Side-chain edits to an antibody Fv against a phage terminase small subunit

A methionine on one of the target's strands stood out at this site, with both antibody chains gathered around it. The target was a putative P27-family phage terminase small subunit from Bacillales. Every structure and effect on binding described here came from computation, not experiment.

Target sequence: MAHEYKPKNIRKKAAKDVFYTLANELEKVNKLNDKTYLIINNFALLEQIKLDLIDDIRARGVVELFKNGSQEMMRDNKSVDKVMNTIERQRRLLAELRLTPASEREIVGMVATVEESDEFEKY

Starting Fv: VH: QVQLQQSGPRLVRPSQTLSLTCAISGDSISKINALWSWIRQSPSRGLEWLGRTYYISQWLDDYAVSVKSRITVNPDTSRNQFTLQLNSVTPEDTALYYCARDGRSPDGTIIPFAYWGQGTLVTVSS VL: QSALTQPASVSGSPGQSITISCTGTSSDVRRGGSVSWYQQHPDKAPKVLLYENSKRPSGVSSRFSGSKSGNTASLTISGLQAEDQADYHCSSVVRSARYVFGGGTKLTVL

Modelled complex:
Amino acid sequence: MAHEYKPKNIRKKAAKDVFYTLANELEKVNKLNDKTYLIINNFALLEQIKLDLIDDIRARGVVELFKNGSQEMMRDNKSVDKVMNTIERQRRLLAELRLTPASEREIVGMVATVEESDEFEKY
Amino acid sequence: QVQLQQSGPRLVRPSQTLSLTCAISGDSISKINALWSWIRQSPSRGLEWLGRTYYISQWLDDYAVSVKSRITVNPDTSRNQFTLQLNSVTPEDTALYYCARDGRSPDGTIIPFAYWGQGTLVTVSS
Amino acid sequence: QSALTQPASVSGSPGQSITISCTGTSSDVRRGGSVSWYQQHPDKAPKVLLYENSKRPSGVSSRFSGSKSGNTASLTISGLQAEDQADYHCSSVVRSARYVFGGGTKLTVL
Repeated sequence: MAHEYKPKNIRKKAAKDVFYTLANELEKVNKLNDKTYLIINNFALLEQIKLDLIDDIRARGVVELFKNGSQEMMRDNKSVDKVMNTIERQRRLLAELRLTPASEREIVGMVATVEESDEFEKY
Repeated sequence: QVQLQQSGPRLVRPSQTLSLTCAISGDSISKINALWSWIRQSPSRGLEWLGRTYYISQWLDDYAVSVKSRITVNPDTSRNQFTLQLNSVTPEDTALYYCARDGRSPDGTIIPFAYWGQGTLVTVSS
Repeated sequence: QSALTQPASVSGSPGQSITISCTGTSSDVRRGGSVSWYQQHPDKAPKVLLYENSKRPSGVSSRFSGSKSGNTASLTISGLQAEDQADYHCSSVVRSARYVFGGGTKLTVL
């Protein structure tokens, strides 16, 4: 590989794989440059953050006891909201890259997604 | 609105695998905040939560310690259903099995097991 | 065991109030944790009566009320009616969002 674009601040293999797939798809159409590098690195970093948030959900539980003064209630682990936020941010970054439909489907197949509409996004 | 319809065999021999299906209508199995559980009931143990599956960018599961080595809860998104598999059953696994889903109040508070299937009595005997 | 303890049975006459207790006996059961209550008529699935110790879902009569003090949650049924004859179960959340149930209480309306 002659290009020198490498993932920065990314430690998880799954996130690195997303970075290199994005870089390769951009290289195929002569769009890999300093600008698109920043976009794909941010996309891959969001993938790593999302995986870390899922690790938190596994460790602490998908539901948590929340205390507000003397009141106690069961609510979703806040990492669930943050996963949803990372998915939306990744969608926006992917749209900025203007990939071909085939390339876009490949990346979407590598990352976790949610249904287009869900009850959680309404909150 | 959300309805849970169970199916599966009602007699299972010892050492075999118990397999039950819960079909979902009125909502998607992949809905965020939807926790899809299996619960069983027997005269000796009462109600017993067994485990759940749920989708948060990927499928996750949690299992009760008592059955963790033998249980799998599998989603089937193409049929909008989820299954219980319990391996190596004994007569102690004879119970009325329910699938269930949590609900939410308008303020977002979780209502555990707000929706239940109709129940399936499974007998484990030779 | 970190079981929730309920009386096996309780009885009352129409118009009276009765209370069913649910006591957590171990450190694994969260003090101040969220207790839910379920009503189960014969041959029917359980139906949620209360969640978060005392909250009623839409459609549940105000005759059903709940409280919690220390390790003990209580379900109170006021103005007892014949249709209240059923089994009653409590549940609590434990570590990692897992659930435990009490042994159940059979209510007989005399």

Numbering runs sequentially along each chain. Antibody residues are marked heavy or light, and all others are the target's. The methionine, Met74, lay among strands that also presented Val63 and Asp76, while neighbouring helices offered Ile54, Val80, Val83 and Met84 to the heavy chain. Each trial was made on, and compared with, the best design so far, called the reference.

The first trial was heavy Leu35Ile, at a CDR-H1 leucine resting on Val62. Per the model, binding moved downward. No reliable pose emerged, but branching nearer the backbone may have spoiled the fit against the valine.

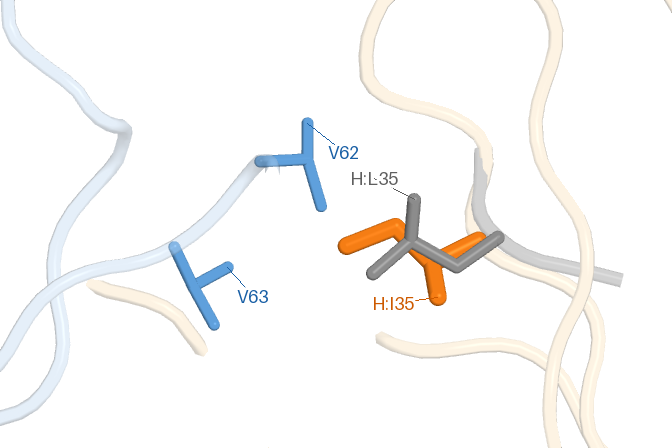
Heavy Leu35Ile beside Val62 and Val63, with the old side chain gray, the new one orange and target residues blue. Each close-up shows one of several predicted models, with close polar atoms joined by dashes; the discussion ignores those that don't recur across predictions.

Light Tyr99Phe removed the hydroxyl from a CDR-L3 tyrosine that grazed Met74. Predicted engagement was severely impaired. The complex could not be modelled with confidence, and so faint a contact hardly explained the loss; perhaps the hydroxyl supported the antibody's own loops.

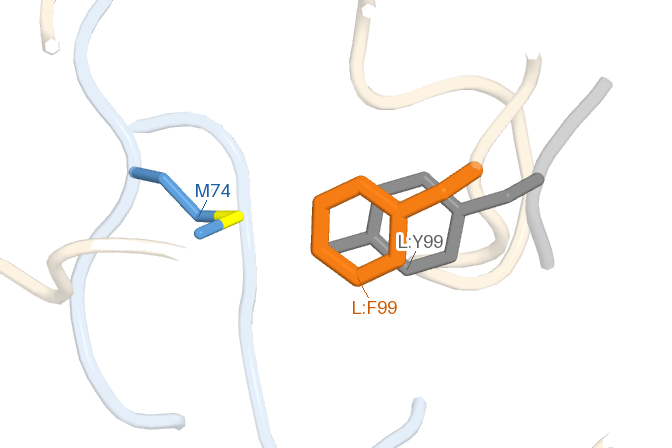
Light Tyr99Phe beside Met74.

Light Val93Gln replaced a valine in the same loop that sat against Met74. The computed complex was much less stable. Its geometry was uncertain, but a longer, polar amide probably made a poor neighbour for the greasy methionine.

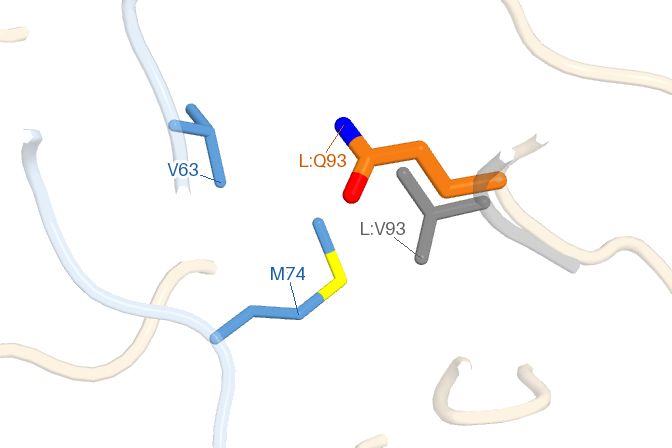
Light Val93Gln laid onto the reference pose, with Val63 and Met74.

Heavy Ile32Phe put an aromatic ring where a CDR-H1 isoleucine touched Met84 and Val114. Put simply, the Fv was predicted to stick more tightly, and this became the reference. The ring lay across Val80, Val83 and Met84. Broader coverage of that hydrophobic helix face apparently outweighed the contacts lost between heavy Ile56 and Ile57 and between heavy Ser57 and Ala112, as well as the approach of heavy Asp27 to the like-charged Glu115.

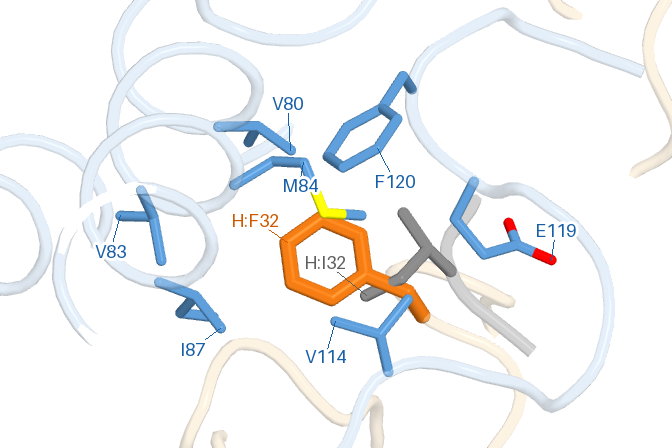
Heavy Ile32Phe with Val80, Val83, Met84 and Val114.

Heavy Ile110Asp changed a CDR-H3 residue that nestled against Val63, Met74 and Arg75 and shared a backbone-to-backbone hydrogen bond with Met74. With this edit, the modelled Fv bound far more loosely. No dependable pose was found. Aspartate could in principle keep the backbone bond, so lost packing and the cost of burying a charge were the likelier causes.

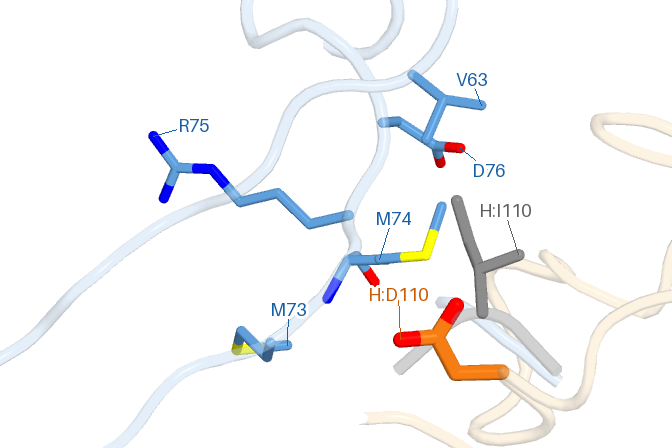
Heavy Ile110Asp laid onto the reference pose, with Val63, Met74 and Arg75.

Heavy Arg104Asn, also in CDR-H3, replaced the salt-bridge partner of Asp76. Computed binding fell steeply. The variant could not be placed reliably, but a short, neutral amide presumably lacked both the reach and the charge to stand in for arginine.

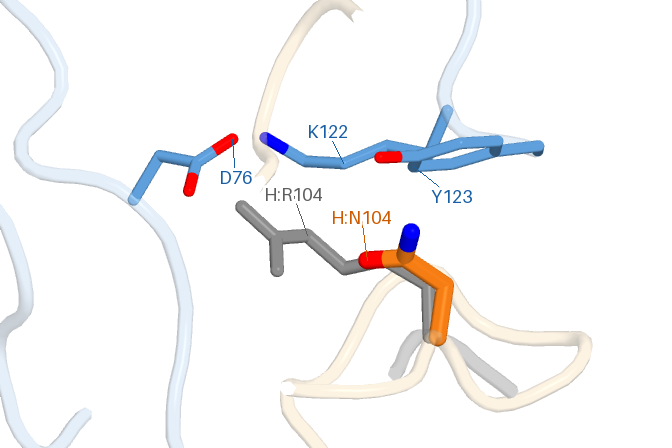
Heavy Arg104Asn laid onto the reference pose, with Asp76, Lys122 and Tyr123.

Heavy Tyr54Phe altered a CDR-H2 ring that leaned on Val62. Engagement was predicted to suffer badly. With no trustworthy pose the cause stayed open, though keeping the ring was evidently not enough without its hydroxyl.

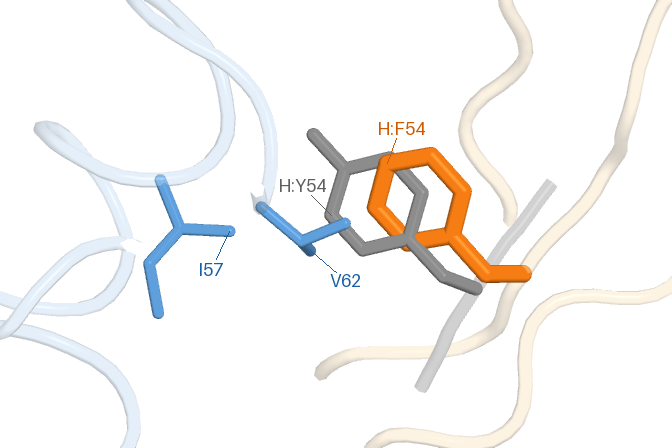
Heavy Tyr54Phe with Ile57 and Val62.

Heavy Asn33Val replaced a CDR-H1 asparagine that hydrogen-bonded to Asp76 and touched Val80. The modelled complex was about as stable as before, and the reference stood. Valine gave up the hydrogen bond but kept Val80, while heavy Tyr55 picked up Ala112, suggesting that the bond was dispensable or its loss offset.

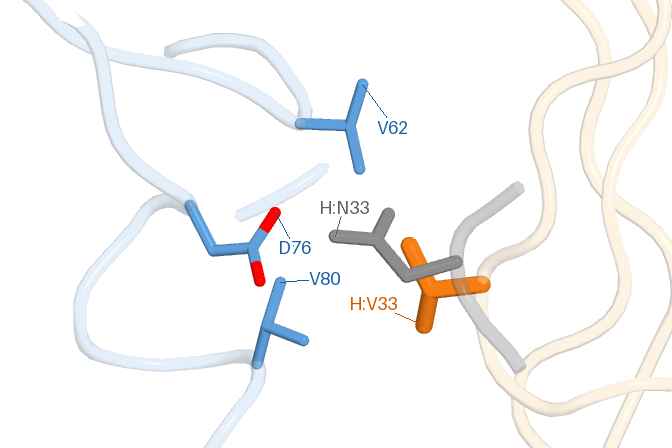
Heavy Asn33Val with Val62, Asp76 and Val80.

Heavy Asn33Ile revisited that asparagine beside Asp76 and Val80. The Fv was expected to stick less tightly. Isoleucine reached Val62 as well as Val80, and heavy Asp27 no longer sat near Glu115, neither of which explained a loss. Since valine had also dropped the hydrogen bond, the extra carbon may have crowded the site.

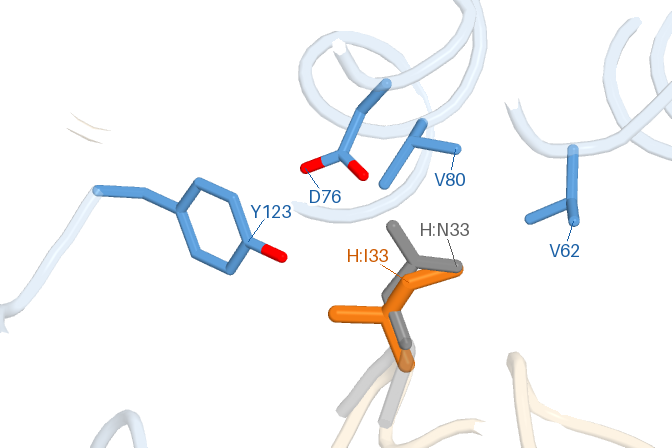
Heavy Asn33Ile with Val62, Asp76, Val80 and Tyr123.

Light Ser96Arg lengthened a CDR-L3 residue that brushed Ala59, Arg60 and Gly61. Once it was adopted, the Fv bound more tightly in the model, and the edit was carried forward. The arginine only skimmed those residues and Arg58, while heavy Gln58 lost its hydrogen bond to Arg58. These contacts did not account for the gain, particularly with a positive charge arriving near two target arginines.

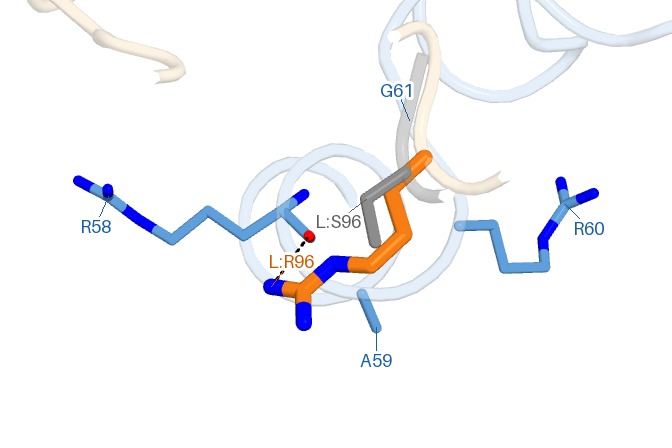
Light Ser96Arg with Arg58, Ala59, Arg60 and Gly61.

Light Ala97Leu enlarged the adjacent alanine, which fitted against Gly61 and Val63. Predicted binding moved sharply downward. Leucine kept only Gly61, and CDR-H2 contacts shifted: heavy Ser57 left Ile87 and hydrogen-bonded to Lys50, while heavy Gln58 and heavy Leu60 engaged Arg58. The bulk probably nudged the Fv out of a close fit.

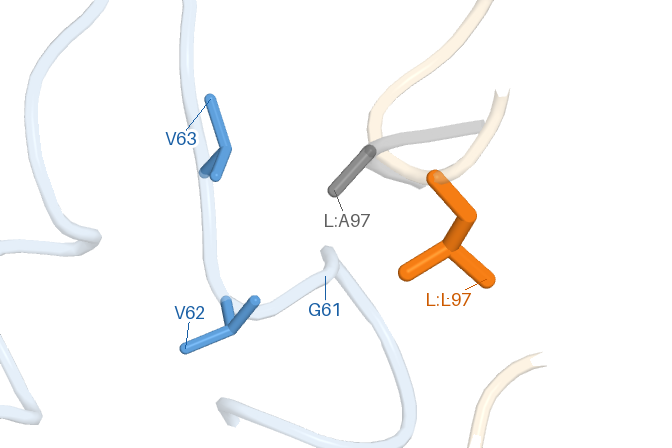
Light Ala97Leu with Gly61, Val62 and Val63.

Light Asn53Thr changed a CDR-L2 residue in glancing contact with Glu72. Computed engagement was essentially preserved, and the edit was not kept. Threonine made no consistent target contact, and heavy Gln58 regained its hydrogen bond to Arg58. The asparagine seemed to contribute little in this reference.

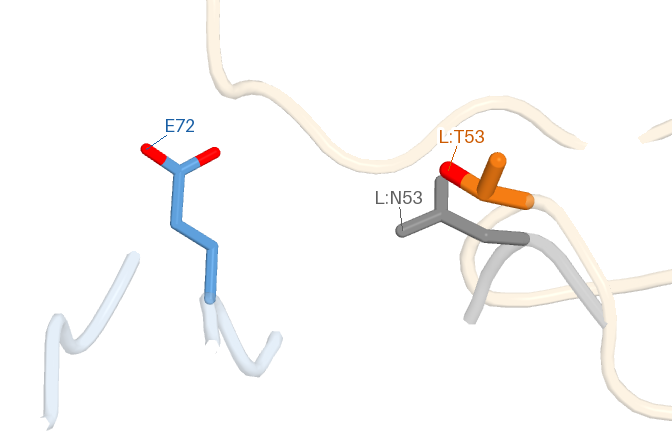
Light Asn53Thr beside Glu72.

Heavy Tyr55Ile replaced a CDR-H2 tyrosine that just reached Ala112 and Thr113. The complex was predicted to be about equally stable, so tyrosine stayed. Isoleucine settled on Val114, heavy Ser28 and heavy Ser30 engaged Glu115, and heavy Ile56 took over Ile54 from heavy Gln58. This looked like an even exchange of contacts.

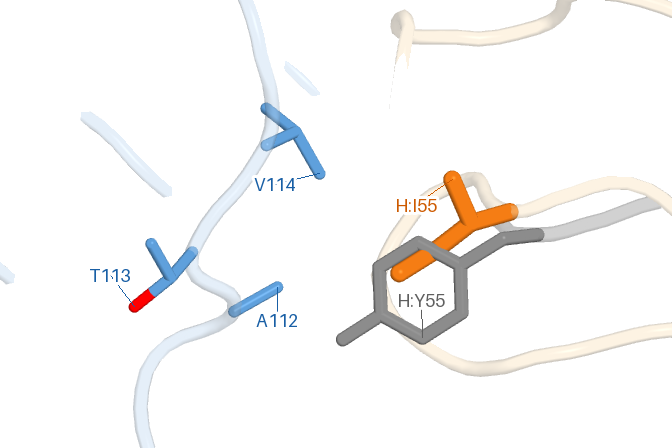
Heavy Tyr55Ile with Ala112, Thr113 and Val114.

Heavy Pro106Arg changed a CDR-H3 proline with no persistent target contact. The modelled Fv stuck much as before, leaving the reference unchanged. Arginine reached Phe120, but a contact so near the target's possibly mobile end may have been worth little.

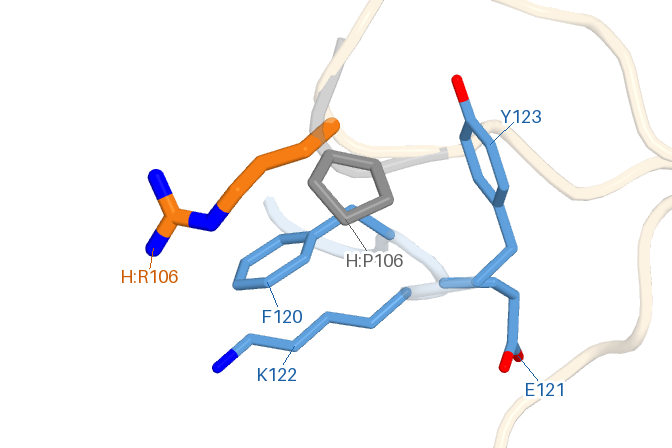
Heavy Pro106Arg with Phe120, Glu121, Lys122 and Tyr123.

Heavy Gln58Ile put a hydrophobic side chain where a CDR-H2 glutamine lay against Ile54. The variant was predicted to bind more loosely. It still touched Ile54, so the contacts offered no explanation; glutamine's flexibility or polarity may have suited a spot close to Arg58.

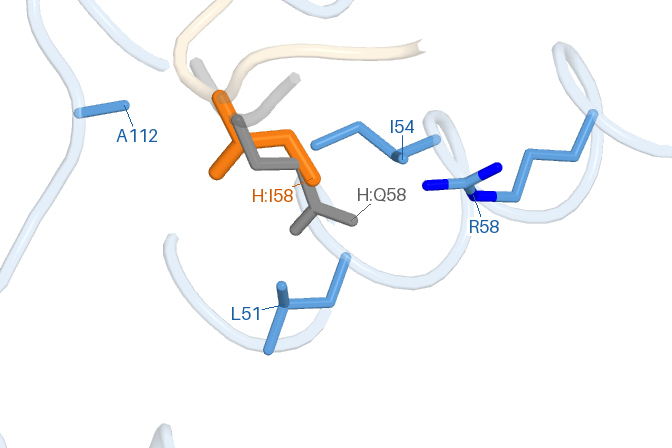
Heavy Gln58Ile with Leu51, Ile54 and Arg58.

Heavy Ser57Thr added a methyl group to the neighbouring serine, which touched Lys50 and Ile87. Per the model, binding declined. Threonine kept both partners, leaving the reason unclear, although its branch may have strained the loop.

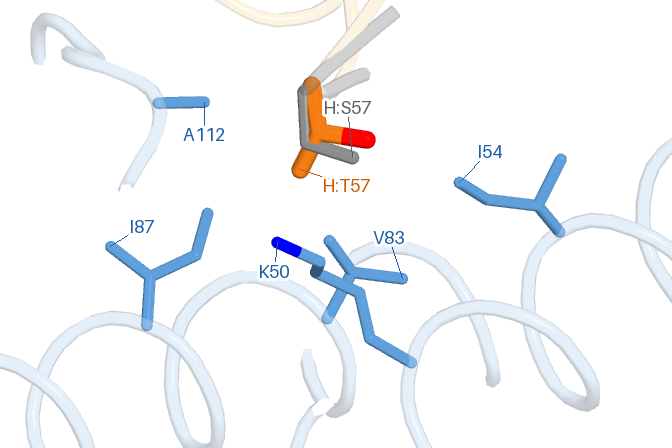
Heavy Ser57Thr with Lys50, Ile54, Val83 and Ile87.

Light Ser34Val replaced a CDR-L1 serine lying against Met74. Predicted engagement was enhanced, and the variant became the reference. Valine held Met74 and added Leu65 and Glu72, while heavy Thr109 met Met73. A compact nonpolar side chain likely filled out the enclosure around Met74 better than a hydroxyl had.

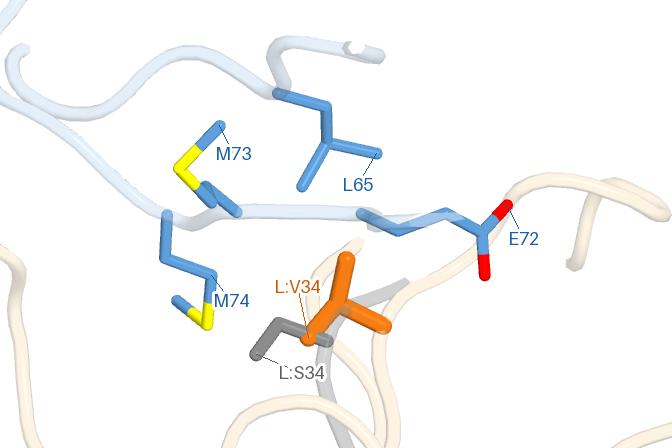
Light Ser34Val with Leu65, Glu72, Met73 and Met74.

The best design overall combined heavy Ile32Phe, light Ser96Arg and light Ser34Val. Its predicted binding was far better than that of the start, and its interface was modelled with confidence.

Final Fv: VH: QVQLQQSGPRLVRPSQTLSLTCAISGDSISKFNALWSWIRQSPSRGLEWLGRTYYISQWLDDYAVSVKSRITVNPDTSRNQFTLQLNSVTPEDTALYYCARDGRSPDGTIIPFAYWGQGTLVTVSS VL: QSALTQPASVSGSPGQSITISCTGTSSDVRRGGVVSWYQQHPDKAPKVLLYENSKRPSGVSSRFSGSKSGNTASLTISGLQAEDQADYHCSSVVRRARYVFGGGTKLTVL

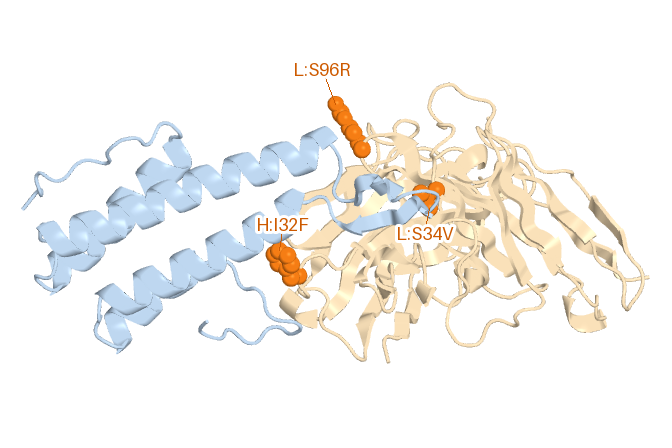
The final complex, with the target pale blue, the Fv pale orange and side chains that differ from the start as orange spheres.

Taken together, the predictions favored a largely nonpolar collar around Met74, built from heavy Ile110, light Val34, light Val93 and light Tyr99. Heavy Pro112 also lined it, and light Glu52 hydrogen-bonded to the Met74 backbone, though neither was varied. Elsewhere they favored the aromatic heavy Phe32 on the helix bearing Val80, Val83 and Met84, the positive heavy Arg104 opposite Asp76, and heavy Leu35 and heavy Tyr54 against Val62. Light Arg96 was preferred to serine for no evident structural reason.

The predictions argued against putting polar side chains in place of heavy Ile110 or light Val93, removing the hydroxyl of heavy Tyr54 or light Tyr99, and enlarging light Ala97 or heavy Ser57. Isoleucine was disfavored at heavy positions 33, 35 and 58, so a hydrophobic neighbour on the target was not enough to justify a hydrophobic edit: the side chain's shape apparently had to fit as well.